Side-chain swaps in an antibody Fv designed against ThiS

The starting design was an antibody Fv modelled on the thiamine biosynthesis protein ThiS from a Candidatus Rokubacteria bacterium. Its heavy chain lay along the target's C-terminal tail and a neighbouring helix, while its light chain reached from the base of that tail to a loop near the N-terminus.

Target: MRIKVNSREHEFPPGSSLARVVELVRETHKNDPVTRALIERTGFDHLTFIYNSRIVRPHEYESIELEDGDEIRWMRPYAGG

Starting design: VH: QVQLKQSGPGLVQPSQSLSITCTVSGFSLTDYSVHWVRQSPGKGLEWLGVILYFGIPDYNTPFTSRLSINKDNSKSQVFFKMNSLQSNDTAIYYCARFGAIFEGGLDYWGQGTLVTVSA VL: DILLTQSPVILSVSPGERVSFSCRASQSIDDNLHWYQQRTNGSPRLLIKYASTLASGIPSRFSGSGSGTDFTLSINSVESEDIADYYCQQDFLSPLTFGAGTKLELK

The predicted pose of the binder on its target:
Amino acid sequence: MRIKVNSREHEFPPGSSLARVVELVRETHKNDPVTRALIERTGFDHLTFIYNSRIVRPHEYESIELEDGDEIRWMRPYAGG
Amino acid sequence: QVQLKQSGPGLVQPSQSLSITCTVSGFSLTDYSVHWVRQSPGKGLEWLGVILYFGIPDYNTPFTSRLSINKDNSKSQVFFKMNSLQSNDTAIYYCARFGAIFEGGLDYWGQGTLVTVSA
Amino acid sequence: DILLTQSPVILSVSPGERVSFSCRASQSIDDNLHWYQQRTNGSPRLLIKYASTLASGIPSRFSGSGSGTDFTLSINSVESEDIADYYCQQDFLSPLTFGAGTKLELK
């Protein structure tokens, strides 16, 4: 199934959860200095995920099953909230 | 109305320190990160670092040893300090706010502080 | 570091013409690309966020397109107030980086 992440199309197996997208984004940023500093100081990367225009919390990542055409956005920790 | 106002006259002797205060209004420093960017004829626009909304700074690698960014949330002030200035540090220095969730981009900028390091 | 390459260095157009600015990234940055205008003696002004979204208060003659590595800023009918330098900037990875700019001038 085809999913957009920050307007770029990605292919995921049917039945994949949002957690698979979170893993993809975290892998892309594993060597990003800001992300590494945040993980070292606080224990997590403070990335925000938006699922079809809705902000989602970490406890939802595994429970949201992706559907074809879903749109995800990730945001750096520049705004609080 | 969102504003970022920068302090400081900009004549600095070689090997001295630069200090700029960015005073913000119309938003809280606990809700937004503030970035520092300089602009010079030789390097163009160059990102220097950030103070994140929750108080952690990070710096562009070349500046790690001589740059510190701090803030005082209750005074709505961000403090930029860079040590050991040389002539190639001559530039206009800006503070800028990064937009909120669903926004993005450096959406409001200070007026700039021209810093001249005498040769 | 992600390199942003802007072309051309200078654009010369007549009032009322359509103009386009190019920005190329050294790797895919998805849509994490923003455009800024800087007039003489002014601070940068955000025009376009996330490649294609118009920033608040920006005239509709400005538009942006692209994703991945190739991005375009367009002005569909240039006005005299649009004389400025134009910069792209990415926030996909740290450090944040800017293009070298394109100068817009009128013939």

Numbering is sequential along each chain, with no antibody scheme applied. Heavy S33, H35, L52 and F98 surrounded target Y78 in the tail, CDR-H2 rested on target V34, L38 and R41 in the helix, and CDR-H3 reached target I50 and I55. Light D30 and D31 formed salt bridges with target R8 and R73, respectively, and CDR-L3 met target H29, D32 and W74.

All structures and effects on binding were computational predictions, not measurements. Each variant was built on, and compared with, the best design up to that point, called the parent.

The first variant was heavy S33R + D58E + F98L + A100Q. Heavy S33 had hydrogen-bonded to the backbone of target Y78, and heavy F98 had packed against the same residue. Heavy D58 had touched target V34, and heavy A100 had grazed target M75 and A79. With these swaps, the modelled complex seemed far more loosely bound. It had no reliable pose to inspect, though arginine may have been too large for the serine's place beside the tail.

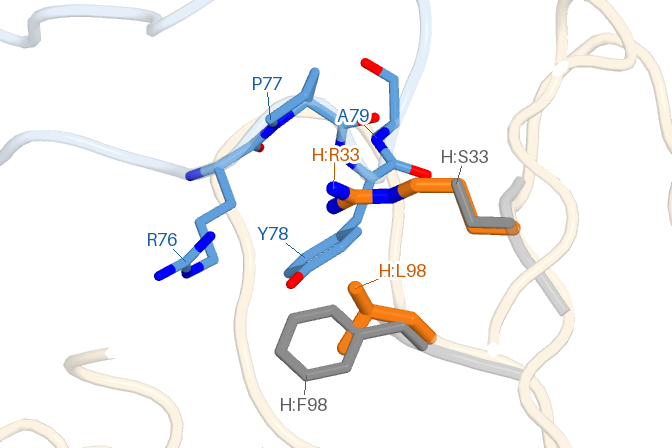
Heavy S33R + F98L laid onto the parent's pose near target R76, P77, Y78 and A79, with old side chains gray, new ones orange and target residues blue. These views use one predicted model apiece and draw its polar contacts as dashes; the text counts only contacts that most of the models share.

Heavy P57D + A100P changed two lightly engaged residues, the first near target R41 and the second near target M75 and A79. As a result, predicted affinity was gained, and this variant became the parent. Heavy D57 formed a salt bridge and a backbone hydrogen bond with target R41, while heavy P100 only brushed target A79. The charge pair is a plausible cause, but proline may also have stiffened CDR-H3.

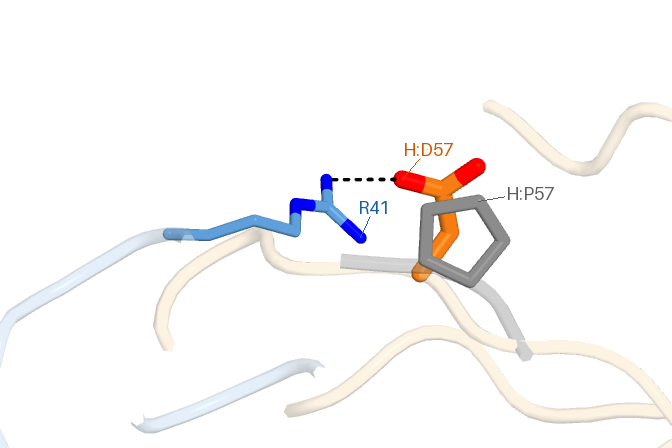
Heavy P57D beside target R41.

Next came heavy S33R + F54I + I101F with light N32G. In the parent, the three heavy positions had met target Y78, the L38/H46/P77 patch and I55/A79, respectively, while light N32 had hydrogen-bonded to target N6 and touched target W74. Binding was expected to fall far below the parent's. The Fv could not be placed with confidence, and although heavy S33R had now appeared in two poor variants, neither isolated it.

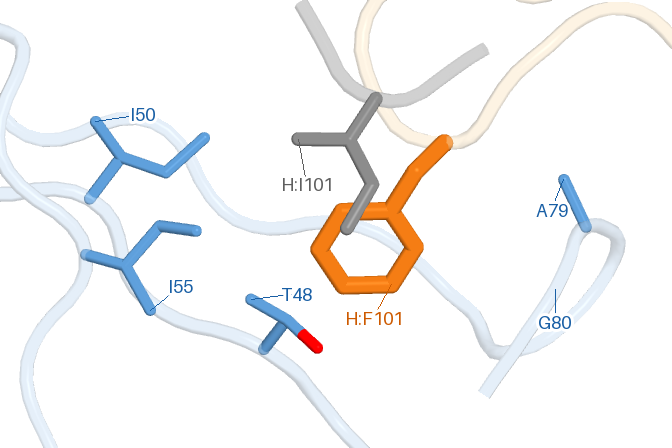
Heavy I101F among target T48, I50, I55, A79 and G80.

Heavy Y53F + F102N was combined with light D91W + S94M. Heavy Y53 had rested on target A79 and G80, and heavy F102 on target I50, S53 and I55. Light D91 had skimmed target W74 and R76, and light S94 had hydrogen-bonded to target D32 and V34. Given these swaps, expected binding was greatly diminished. No dependable pose emerged, so lost hydrophobic packing, lost hydrogen bonding and crowding by tryptophan all remained possible causes.

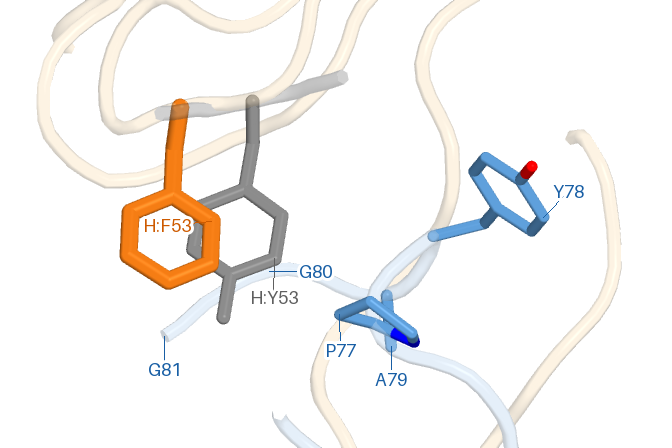
Heavy Y53F along the target tail from P77 to G81.

The single swap heavy L52A shortened a leucine that had touched both target L38 and Y78. This form was predicted to grip the target far less tightly. Its placement was uncertain, but the leucine probably filled a hydrophobic space between helix and tail that alanine could not span.

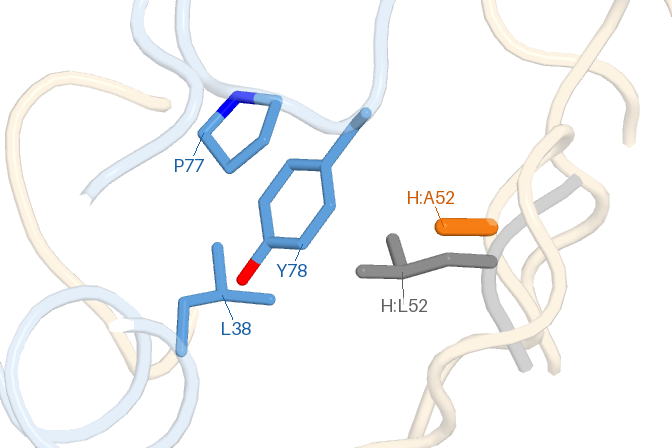
Heavy L52A with target L38, P77 and Y78.

Heavy Y32V + S33F + D57F + F98L replaced the salt-bridge partner of target R41 and three neighbours of target Y78, of which heavy Y32 had made only glancing contact. With these changes, the complex seemed much more loosely bound in the prediction. There was no trustworthy pose, though reshaping so much around target Y78 may have left that ring without a fitting pocket.

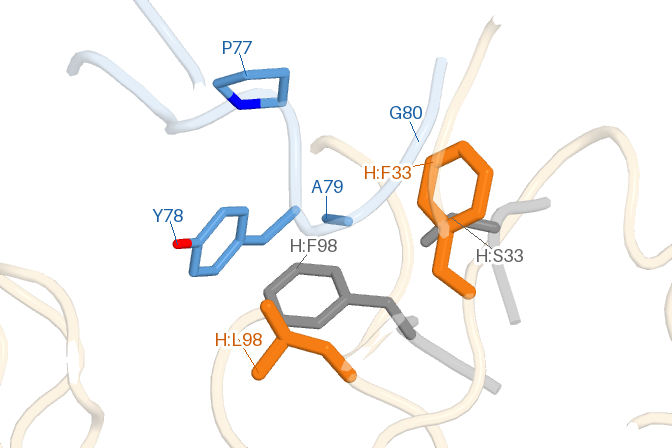
Heavy S33F + F98L near target P77, Y78, A79 and G80.

Heavy F54S with light Y50I removed two aromatic rings, the first from against target L38, H46 and P77, the second from against target R73. As a result, much predicted affinity was lost. Light I50 still reached target R73, whereas heavy S54 made no lasting contact. Uncovering the largely hydrophobic patch was the likelier cause, although the swaps were not tested apart.

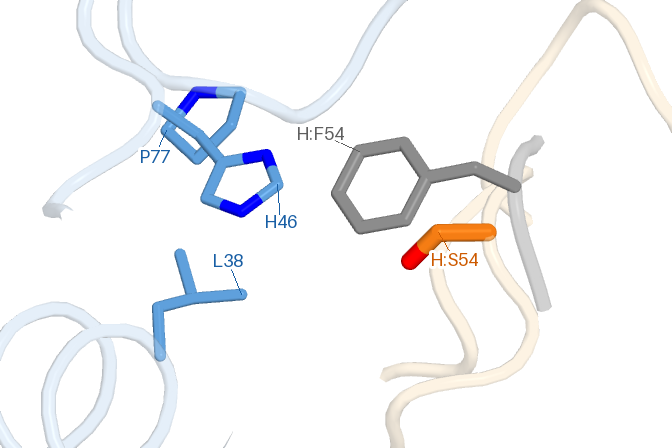
Heavy F54S with target L38, H46 and P77.

Heavy F98I altered just one of the residues lining target Y78. Binding was expected to decrease sharply relative to the parent. The isoleucine still touched target Y78 and also reached A79, so the contacts alone did not explain the drop. A flat aromatic ring may have supported the tyrosine, or CDR-H3 itself, in a way a branched chain could not.

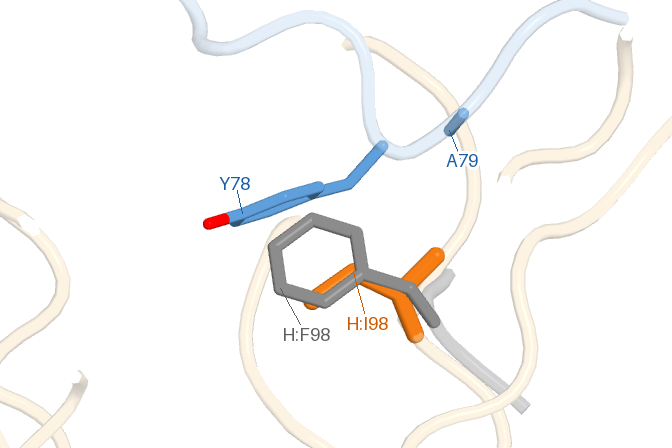
Heavy F98I beside target Y78 and A79.

Another variant joined heavy D57A + D58F + E103D to light N32F. Heavy D57 had paired with target R41, heavy D58 had touched target V34, heavy E103 had lacked a steady partner, and light N32 had met target N6 and W74. Given this set, modelled binding was improved, and the variant became the parent. Heavy F58 spread across target V34, A37 and L38, light F32 lay against target N6 and W74, and heavy D103 stayed unengaged. The new nonpolar packing apparently outweighed losing the salt bridge to target R41 and the hydrogen bond to target N6, though no single swap could be credited.

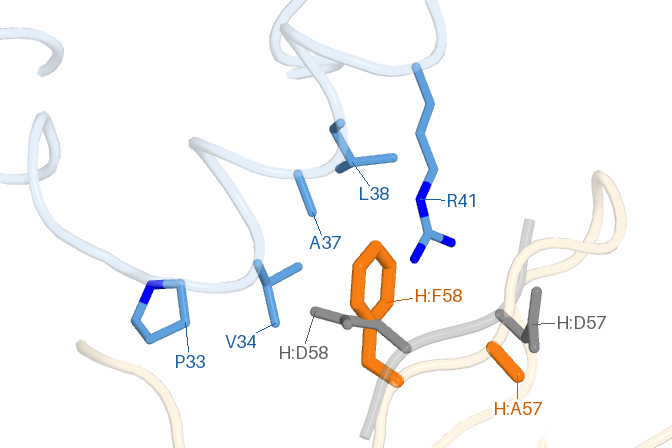
Heavy D58F + D57A along target P33, V34, A37, L38 and R41.

Heavy V50L + F54L was then tried with light D30E + L96V. Heavy V50 and light L96 had both flanked target Y78, heavy F54 had covered target L38 and H46, and light D30 had formed a salt bridge with target R8. This form was predicted to hold the target less tightly. Heavy L50 kept its contact, but heavy L54 and light V96 scarcely reached their partners, and light E30 traded the salt bridge for hydrogen bonds to target N6 and W74. Looser packing by the two smaller side chains may have contributed, as may the missing charge pair.

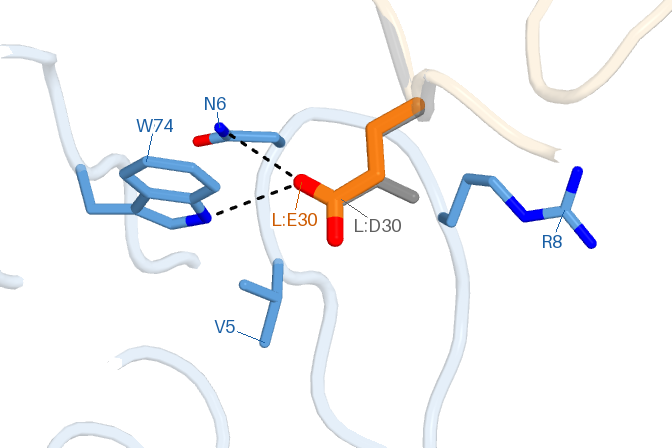
Light D30E among target V5, N6, R8 and W74.

Heavy Y53F reappeared alongside light F92Y + L93I + S94D. Heavy Y53 had touched target G80, light F92 had lain against target T28, H29 and W74, and light L93 against target H29 and D32. Light S94 had hydrogen-bonded to target D32, R76 and Y78. With these swaps, the computed complex seemed about as tightly bound, and the parent was kept. Light Y92 hydrogen-bonded to target H29 but left W74, light I93 retained only target D32, and heavy F53 had no steady contact. Light D94 gained a salt bridge to target R76 while sitting near the like charge of target D32. Gains and losses plausibly cancelled.

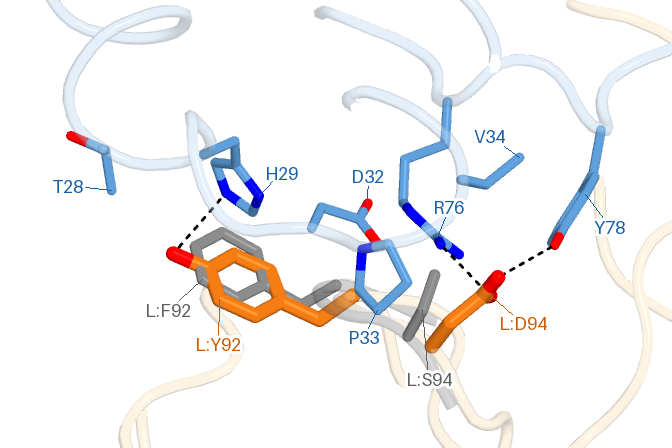
Light S94D + F92Y with target H29, D32, V34, R76 and Y78.

Light F92L + L96Y changed the ring lying on target T28, H29 and W74 and the leucine beside target Y78. As a result, affinity was predicted to be lost. Light L92 kept target H29 and W74 but lost a backbone hydrogen bond to H29, and light Y96 added a hydrogen bond to target Y78. Light L93 and S94 also lost packing contacts, suggesting that CDR-L3 sat less well despite the new bond.

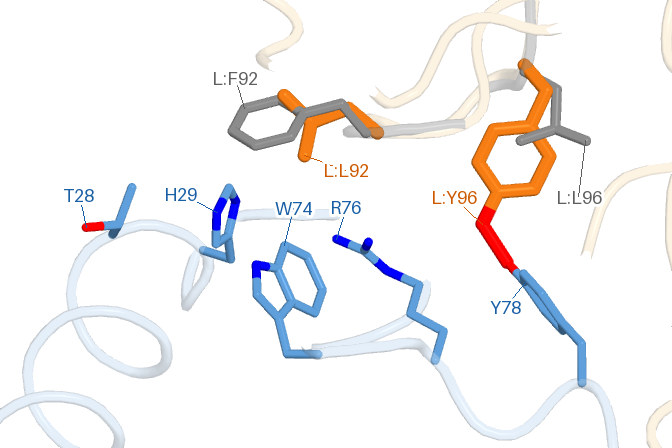
Light F92L + L96Y with target T28, H29, W74, R76 and Y78.

Light L93S, made alone, replaced a leucine that had leaned on target H29 and D32. Binding was expected to increase, and the variant became the parent. The serine only grazed target D32 and R76, and a few other light-chain contacts disappeared, so the contacts did not account for the gain. A small polar residue may simply have been easier to accommodate beside those charged groups.

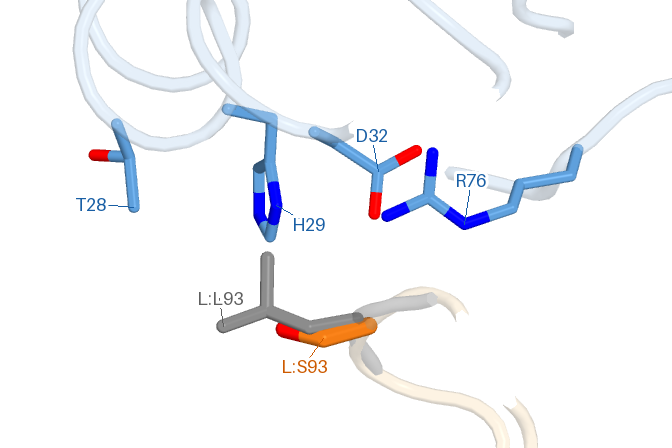
Light L93S near target T28, H29, D32 and R76.

Heavy I56T + F98D put polar side chains where the old ones had packed against target R41 and Y78, respectively. Given this pair, predicted binding was strongly diminished. Both contacts persisted, but heavy L52, Y53 and F54 all lost touch with target P77. As with heavy F98I, removing the ring was a likely cause, perhaps compounded by burying a charge, though heavy I56T could have contributed.

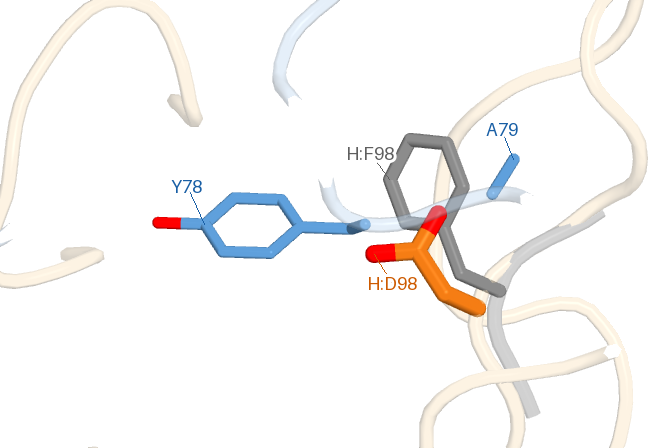
Heavy F98D beside target Y78 and A79.

Heavy S33N + F58W + F102V was paired with light F92R. The heavy positions had engaged target Y78, the helix around V34 and the I50/I55 patch, respectively, while light F92 had covered target H29 and W74. This form was computed to grip the target far less tightly. Without a credible pose the cause stayed open, though three aromatic contacts and a hydrogen-bonding serine had been altered at once.

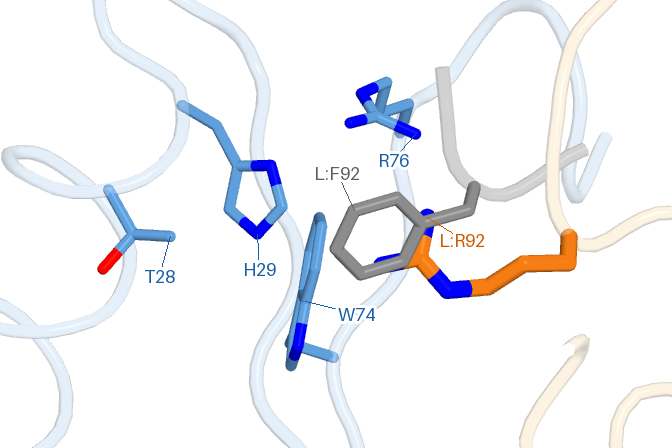
Light F92R with target T28, H29, W74 and R76.

The best design overall was the one produced by light L93S. Relative to the start it carried heavy P57A + D58F + A100P + E103D and light N32F + L93S, and its predicted binding was far better, with a confidently modelled interface.

Final design: VH: QVQLKQSGPGLVQPSQSLSITCTVSGFSLTDYSVHWVRQSPGKGLEWLGVILYFGIAFYNTPFTSRLSINKDNSKSQVFFKMNSLQSNDTAIYYCARFGPIFDGGLDYWGQGTLVTVSA VL: DILLTQSPVILSVSPGERVSFSCRASQSIDDFLHWYQQRTNGSPRLLIKYASTLASGIPSRFSGSGSGTDFTLSINSVESEDIADYYCQQDFSSPLTFGAGTKLELK

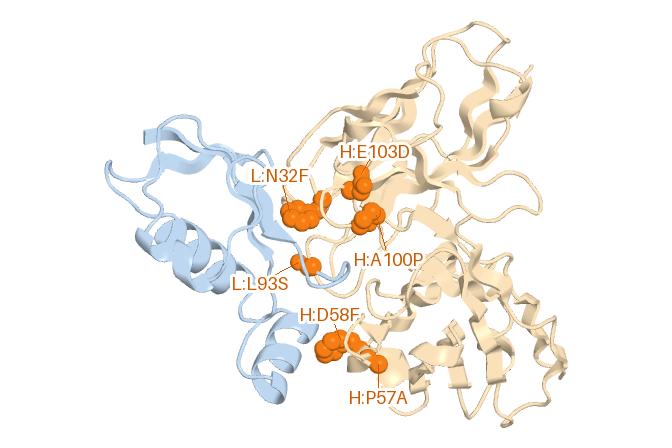
The whole final complex, with the target pale blue, the binder pale orange and side chains that differ from the start as orange spheres.

Taken together, the predictions favored a binder that enclosed target Y78 and hydrogen-bonded to the tail's backbone through heavy D31 and S33. Single swaps gave the clearest support for leucine at heavy 52 and phenylalanine at heavy 98. Combined swaps pointed less directly to a small serine at heavy 33, leucine at light 96, and aromatic rings on the surrounding surfaces: heavy 54 and 58 on the target helix around L38, heavy 102 on target I50 and I55, and light 32 and 92 near target W74. Serine was preferred to leucine at light 93. The salt bridge to target R41 was dispensable in a variant that added nonpolar packing. The changes to avoid, on these predictions, were shrinking, crowding or charging the heavy-chain pocket around target Y78, and replacing the rings at heavy 54, heavy 102 or light 92 with non-aromatic side chains.